# Mutations in a minibinder designed against an acetyl-CoA carboxylase zinc finger domain-containing protein

The target was an acetyl-CoA carboxylase zinc finger domain-containing protein from unclassified Candidatus Omnitrophota.

Target sequence: MSKIFLRVYQSHPIDEVRRALLILGEVTGNCAQCGEMGLNHRDITACPHCGARFRFIASRRLETHPAERFQFAKRIATERPDLTLVDLGDYQKNDASAKARDLLG

Starting binder sequence: NLLLKRLIRKLVLKELPKAQKKVEKVLREVEKHGGNYGGVPEDDVRDFAENIKNFRRKVKNGELSTKQMEAELEDIQIYLAYIQKKVFQ

Predicted structure:
């Protein structure tokens, strides 16, 4: 069994990540695909609004508390091994770049 | 971007042994104080040390992109600074 507790970005197309990303706030999460809010992140496997099945998770708190990332990754690896931790800031930049590229051509 | 990847790989392979030595110092200090010191559990430090070893292996094996190597090194350095502060303050 792997004891890797750092986030590891896996190489995935940005639209694949978007369709399967759960974004956590302080209390509840939201679906990146449709924006549905108030999701209970502890055990939810799919968005109740759009049906997106979650494979990735990002945390708004980690954007301002990066020292907590290791312990958060440990919790995810234990409680939700079905989810891969991704950096929210990196996701947002890549998503914005992809949309800009589409507009240019 | 082969040149950039080579540069990042060299940087990471230079920095990881330094980080491992510092983590070992933190581990010894936490062990000396009964396995939890400054709010840092011994198990967290041991798991972190193993994570650094796993990351180093992936870098050597060419398994990671430039972005992955940069992000993981940054995460390692942030948490290392945090536990050093908690244990050696």

All structures and binding outcomes described here were computed, and none was measured experimentally.

## Trial 1

The binder mutation p.Phe48Met was predicted to be damaging. Phe48, in helix 2, had rested against the target's Phe70, whereas the methionine variant could not be placed reliably on the target. A flexible chain may have been a poor substitute for a flat ring against this aromatic neighbour.

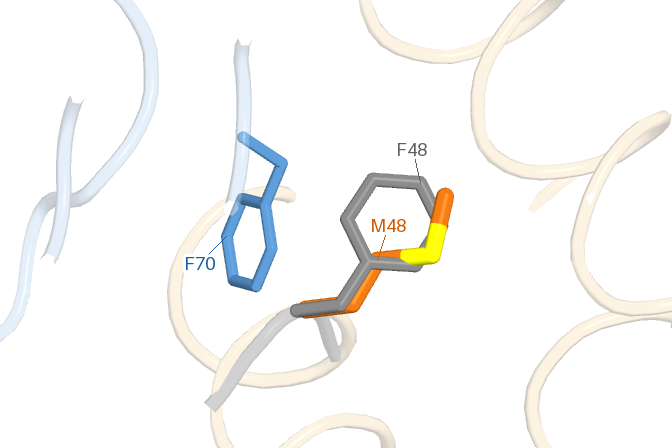
Close-up of p.Phe48Met near target Phe70, overlaid on the earlier design's pose, with the old side chain gray, the new one orange and target residues blue. Throughout, dashed lines are the polar contacts of just the one model drawn; the text goes by what most predictions agree on, which may be fewer bonds.

## Trial 2

In helix 3, p.Glu72Lys was predicted to be harmful. Glu72 had only grazed the target's Arg7, and with lysine the binding arrangement became uncertain. So faint a contact explained little, although a positive charge near the arginine may have been unfavorable.

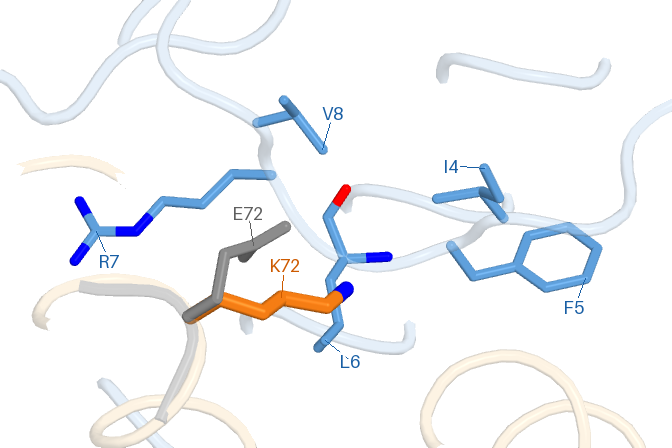
p.Glu72Lys overlaid on the earlier pose, with target residues Ile4 to Val8.

## Trial 3

The prediction for p.Ile78Ser was that it would be damaging. Ile78, in helix 3, had covered the target's Pro66 and Ala67, and the variant yielded no dependable model of the complex. Small, polar serine probably left this nonpolar patch poorly covered.

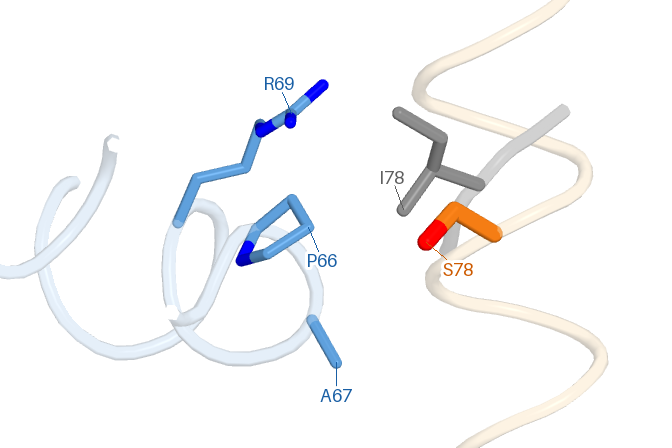
p.Ile78Ser beside target Pro66, Ala67 and Arg69.

## Trial 4

A second mutation at binder position 48, p.Phe48His, was predicted to be harmful. The original contact with the target's Phe70 gave way to an uncertain placement of the binder. Histidine kept a ring, but a smaller and more polar one. Taken with the methionine result, this suggested a preference for a side chain both aromatic and hydrophobic.

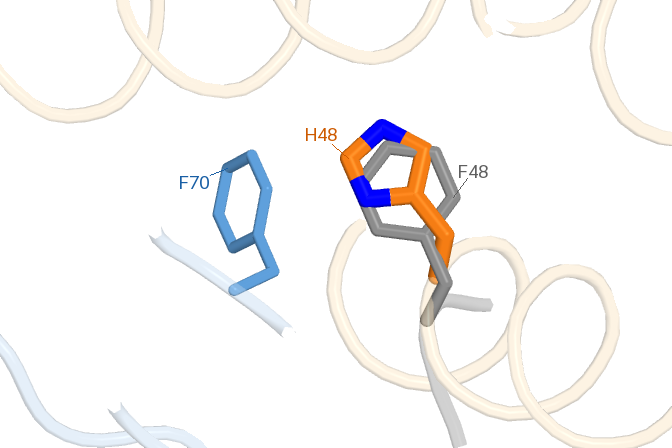
p.Phe48His next to target Phe70.

## Trial 5

The helix 3 combination p.Ala71Thr + p.Ile76Lys + p.Tyr82His was predicted to be damaging. Ala71 had lain against the target's Arg7 and Tyr9, Tyr82 had touched the target's Ala67, and Ile76 had made no lasting contact. The variant had no trustworthy binding geometry. Branched threonine might have crowded the alanine's site, but the three effects could not be separated.

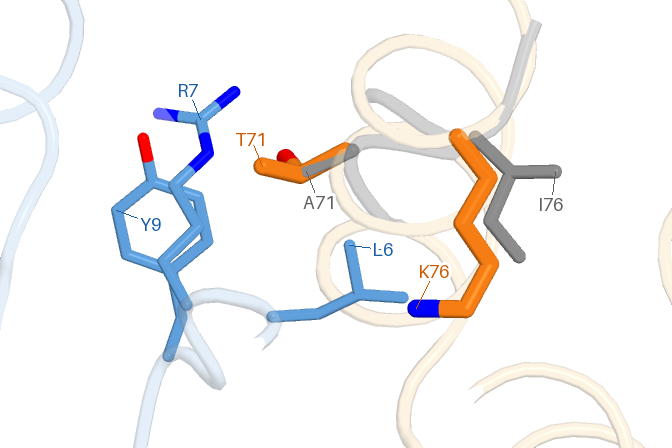
p.Ala71Thr + p.Ile76Lys overlaid on the earlier pose, with target Leu6, Arg7 and Tyr9.

## Trial 6

Although chemically conservative, p.Asp44Glu was predicted to be harmful. Asp44, in helix 2, had formed a hydrogen bond with the target's Gln71 and a salt bridge with its Lys74. With glutamate, the complex could not be modelled convincingly. Because the charge was unchanged, the extra methylene group probably misplaced the carboxylate.

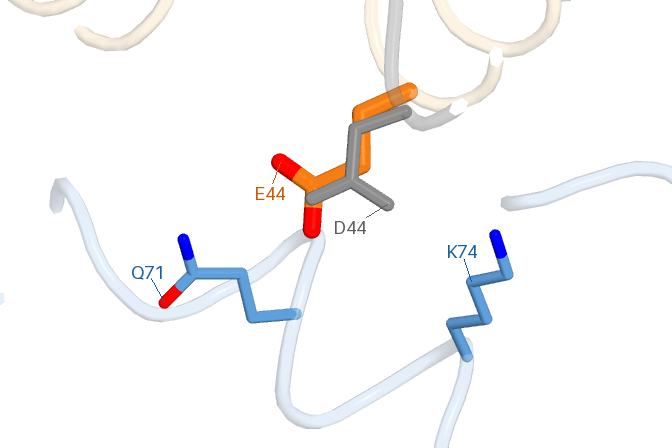
p.Asp44Glu with target Gln71 and Lys74.

## Trial 7

Together, p.Asp47Glu + p.Ala71Arg + p.Asp75Gln were predicted to be damaging. In helix 2, Asp47 had touched the target's Phe70 and paired with its Lys74. In helix 3, Asp75 had formed salt bridges with the target's Arg7 and Arg69, and Ala71 had sat against Arg7 and Tyr9. No reliable arrangement emerged for the variant. Removing an acid and adding an arginine beside these basic residues was a plausible cause, though neither change was isolated.

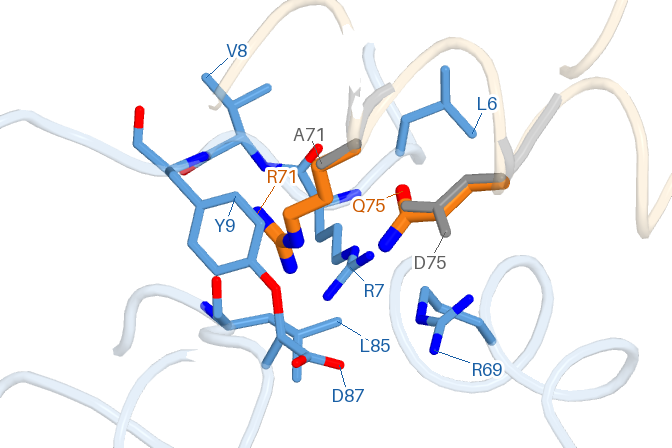
p.Asp75Gln + p.Ala71Arg overlaid on the earlier pose, with target residues including Arg7, Tyr9 and Arg69.

## Trial 8

The set p.Asp44Ser + p.Glu72Ile + p.Ile76Arg was predicted to be harmful, and it left the binder's position unresolved. Serine could not reproduce the salt bridge from Asp44 to the target's Lys74. Glu72 and Ile76 had made little or no contact, so the missing acid at position 44 was the most evident suspect, although the other mutations may have contributed.

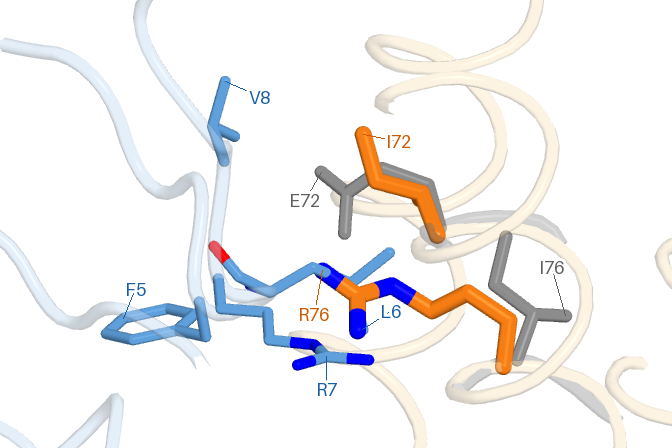
p.Glu72Ile + p.Ile76Arg overlaid on the earlier pose, with target residues Phe5 to Val8.

## Trial 9

Combining p.Asp47Asn + p.Glu50Arg + p.Lys67Gln was predicted to be damaging. Of these binder residues, only Asp47 had consistently engaged the target, at Phe70 and Lys74, and the variant could not be positioned with confidence. Asparagine lacked the charge for a salt bridge, and Arg50 made helix 2 more positive still. Either might have been unfavorable against a lysine-bearing surface. The starting sequence remained the best design so far.

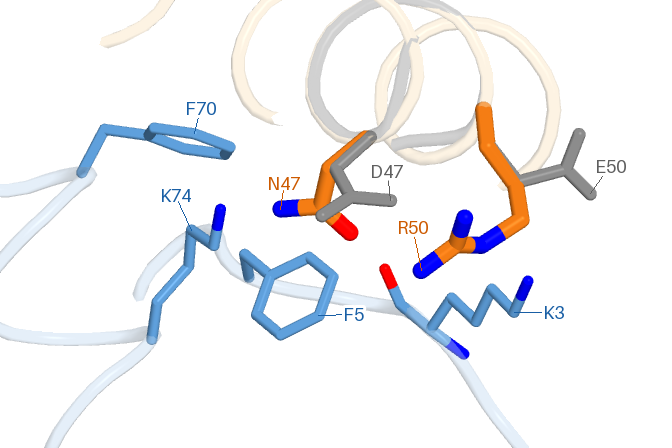
p.Asp47Asn + p.Glu50Arg overlaid on the earlier pose, with target Lys3, Phe5, Phe70 and Lys74.

## Trial 10

In helix 2, p.Asn51Val was predicted to be strongly advantageous. Asn51 had merely brushed the target's Ile4, whereas valine nestled against Ile4, Leu6 and Phe70. A compact hydrocarbon side chain probably suited this hydrophobic cluster much better than a polar amide.

Elsewhere on the binder, Asp44 gained contact with the target's Phe70, Asp47 with its Ile4, and Lys58 with its Tyr9, while Asp44 lost its hydrogen bond to the target's Gln71. Val51 was carried forward, and this variant became the best design so far.

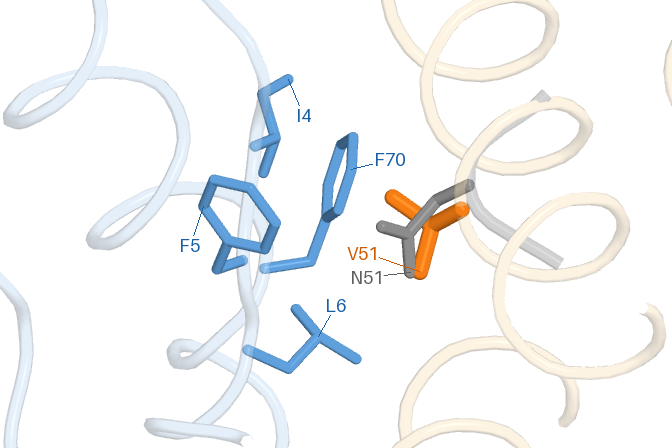
p.Asn51Val among target Ile4, Phe5, Leu6 and Phe70.

## Trial 11

Against the Val51 design, p.Lys58Ala was predicted to be harmful. Lys58, in helix 2, had leaned on the target's Tyr9, but alanine made no persistent contact, probably because it was too short. Binder Asp47 also lost touch with the target's Ile4. Gains elsewhere did not compensate: Asp44 recovered its hydrogen bond to target Gln71, Asp47 settled against target Lys74, and Asn54 met target Lys3.

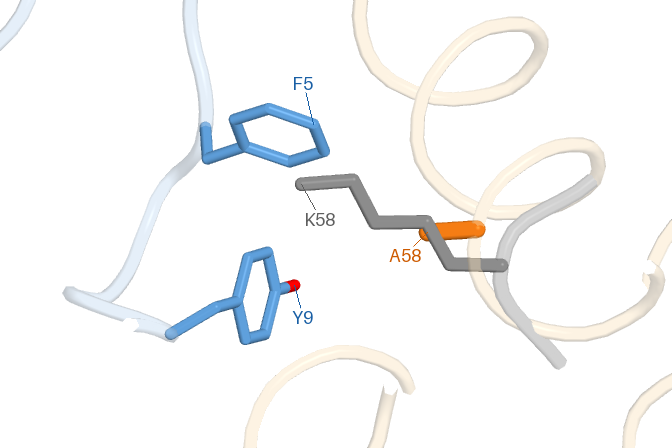
p.Lys58Ala with target Phe5 and Tyr9.

## Trial 12

The combination p.Asp44Glu + p.Leu64Val + p.Glu72Ile was predicted to be severely damaging, with no credible bound arrangement. In the best design so far, Asp44 had engaged the target's Phe70 and Lys74, and the loop residue Leu64 had touched its Tyr9. Glu72 had contacted the target's Leu6 and Tyr9 and hydrogen-bonded to the latter, which an isoleucine side chain could not do. Glu44 had already been unfavorable alone, but weaker contacts around Tyr9 may have added to the loss.

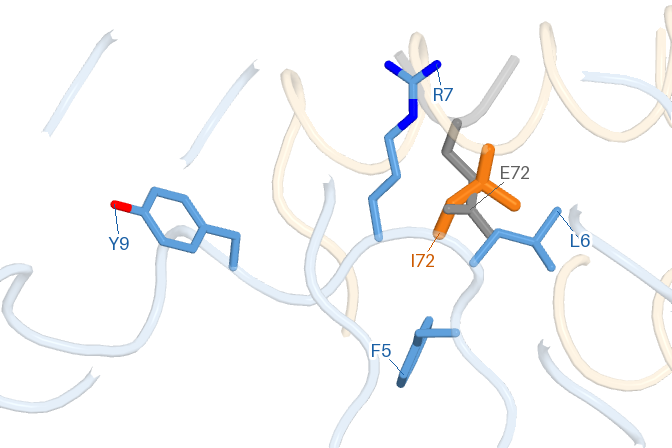
p.Glu72Ile with target Phe5, Leu6, Arg7 and Tyr9.

## Trial 13

On its own, p.Asp44Ile was predicted to be very harmful. Aspartate had combined contact with the target's Phe70 and a salt bridge to its Lys74, whereas the isoleucine variant could not be placed dependably. Despite the nearby aromatic ring, this position appeared to favor a short acid over a hydrophobic side chain.

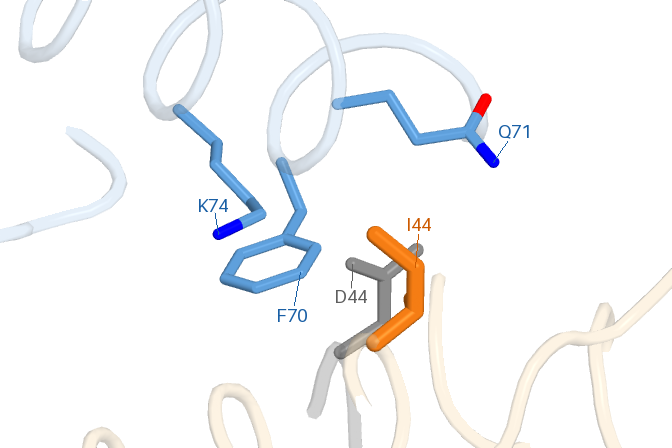
p.Asp44Ile near target Phe70, Gln71 and Lys74.

## Trial 14

The three mutations p.Asp44Lys + p.Lys58Glu + p.Ala71Arg were predicted to be highly damaging. The binder had used Asp44 to pair with the target's Lys74, Lys58 to contact its Tyr9, and Ala71 to approach its Arg7. The variant's binding mode was uncertain. Lys44 and Arg71 each put a positive charge where it could face another, so repulsion was plausible, but individual contributions remained unknown.

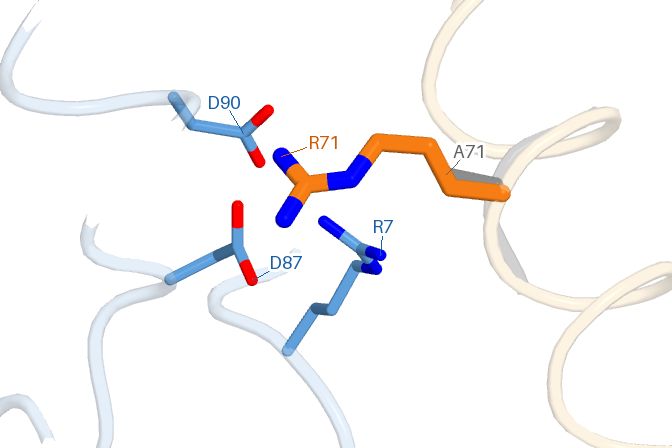
p.Ala71Arg overlaid on the earlier pose, with target Arg7, Asp87 and Asp90.

## Trial 15

Jointly, p.Lys58Met + p.Glu72Thr + p.Tyr82His were predicted to be helpful. Met58 preserved the contact with the target's Tyr9 and also reached its Phe5, as might be expected of a long, uncharged side chain among aromatic rings. Thr72 no longer rested on the target's Leu6, but retained both contact and a hydrogen bond with Tyr9. His82 touched the target's Ala67 as tyrosine had, and binder Asp44 regained its hydrogen bond to the target's Gln71.

No single mutation could be credited, and His82 had also been part of the unfavorable set in trial 5. All three were carried forward with Val51 as the best design so far.

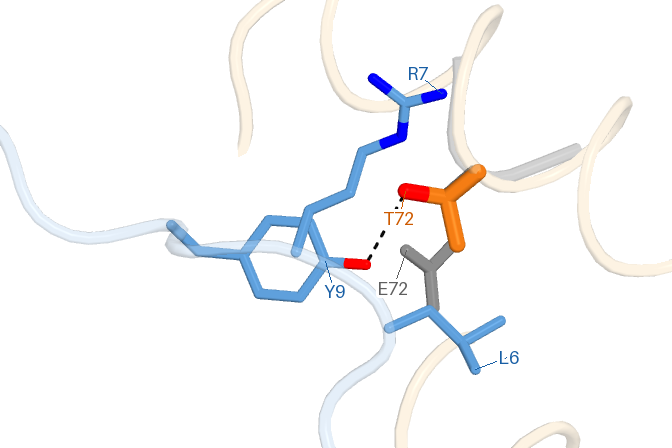
p.Glu72Thr with target Leu6, Arg7 and Tyr9.

## Trial 16

In helix 2, p.Asp47Val + p.Asn54Leu + p.Arg57Asp was predicted to be very harmful. Asp47 had touched the target's Ile4 and Phe70 and formed a salt bridge with its Lys74. Asn54 had skimmed the target's Lys3 and Phe5, and Arg57 had sat near the similarly charged Lys3. The variant gave no convincing complex. Any relief of repulsion at position 57 was apparently outweighed, perhaps by the loss of the Asp47 salt bridge.

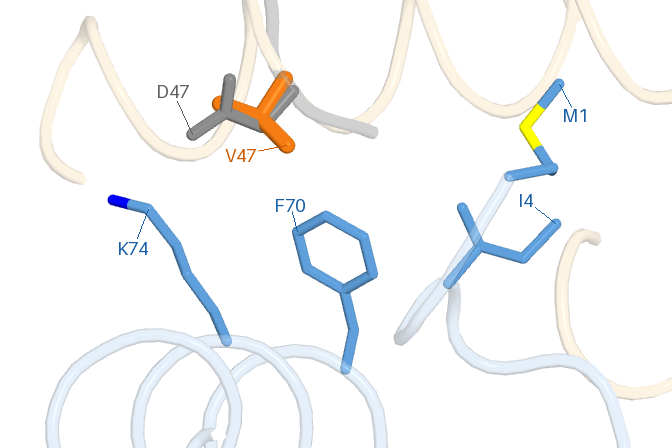
p.Asp47Val with target Met1, Ile4, Phe70 and Lys74.

## Trial 17

For p.Val51Met + p.Ala71Gly + p.Ile78Met, the predicted effect was severely damaging, and the binder's placement became unreliable. Val51 had fitted against the target's Ile4, Leu6 and Phe70, Ala71 against its Arg7, and Ile78 against its Pro66 and Ala67. The longer, more flexible methionines may have fitted less well than the branched residues, while glycine removed a methyl group and could have loosened helix 3. The trial did not distinguish these explanations.

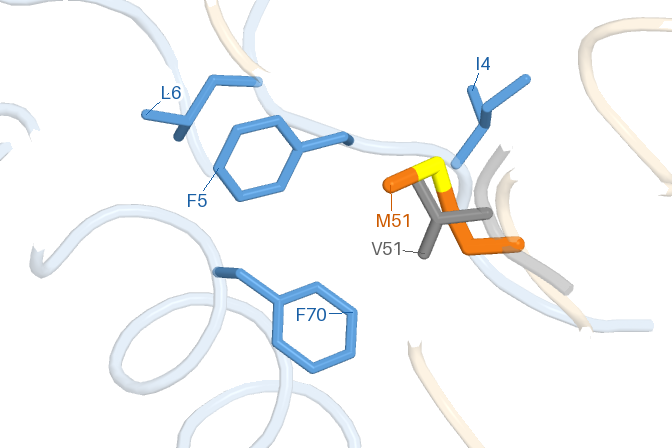
p.Val51Met among target Ile4, Phe5, Leu6 and Phe70.

## Trial 18

The set p.Asp44Gln + p.Asp47Glu + p.Asp75Ser was predicted to be highly harmful. Asp44 and Asp47 had both paired with the target's Lys74, and Asp75 with its Arg7 and Arg69. With two of these acids neutralized and the other lengthened, no dependable bound structure was obtained. Disruption of the salt bridges on both helices was the likely explanation.

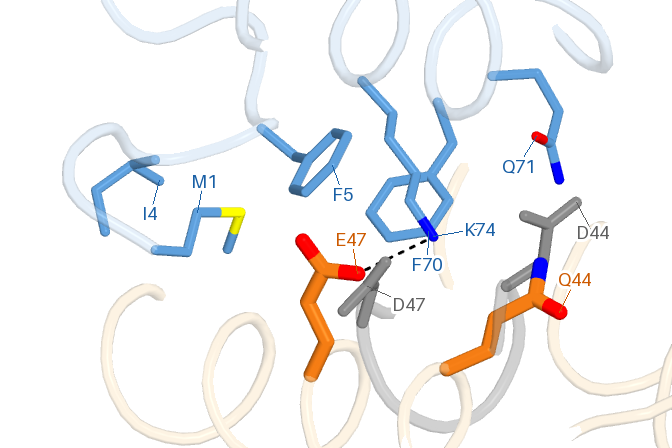
p.Asp47Glu + p.Asp44Gln with target residues including Phe70, Gln71 and Lys74.

## Trial 19

In helix 3, p.Gln68Asp + p.Ala71Ser + p.Ile76Met was predicted to be strongly damaging. Asp68 still touched the target's Tyr9 but lacked the hydrogen bond that glutamine had made to that residue's backbone. Ser71 kept the contact with target Arg7, and Met76, like isoleucine, only grazed target Leu6. On helix 2, Asp44 and Asp47 both lost contact with the target's Phe70. These losses may have accounted for the decline, although none was tied to an isolated mutation.

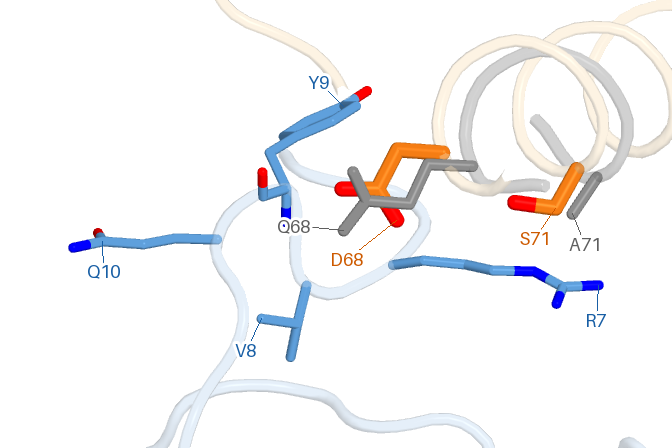
p.Gln68Asp + p.Ala71Ser with target Arg7, Val8, Tyr9 and Gln10.

## The best design and what the target favors

The best design overall came from trial 15 and carried p.Asn51Val + p.Lys58Met + p.Glu72Thr + p.Tyr82His. It was modelled with a confident interface and was predicted to be far better than the starting binder.

Final binder sequence: NLLLKRLIRKLVLKELPKAQKKVEKVLREVEKHGGNYGGVPEDDVRDFAEVIKNFRRMVKNGELSTKQMEATLEDIQIYLAHIQKKVFQ

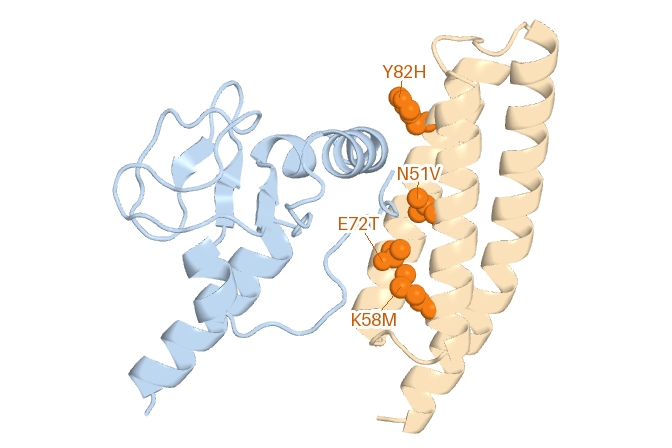
The whole final complex, with the target pale blue, the binder pale orange and side chains that differ from the start as orange spheres.

The predictions favored nonpolar coverage of the target's Ile4, Leu6 and Phe70. A compact hydrophobic residue at binder position 51 gave the only gain traced to one mutation, with Phe48 and Tyr79 also resting against Phe70. Binder Ile78 covered the target's Pro66 and Ala67, and His82 added contact with Ala67.

They also favored acids facing the target's basic residues: Asp44 and Asp47 opposite Lys74, and Asp75 opposite Arg7 and Arg69. The evidence was firmest at position 44, where even glutamate was unfavorable. Positions 47 and 75 were changed only in combinations.

Around the target's Tyr9, the preferred design had a long side chain at position 58, leucine at 64, and hydrogen-bonding glutamine and threonine at 68 and 72. Every variant that replaced the binder's small Ala71, next to target Arg7, fared worse, though always alongside other mutations.

The predictions argued against removing or lengthening the interface aspartates, placing positive charge near the target's Arg7 or Lys74, exchanging Phe48 for a flexible or polar residue, and shrinking the side chains at binder positions 58 and 78.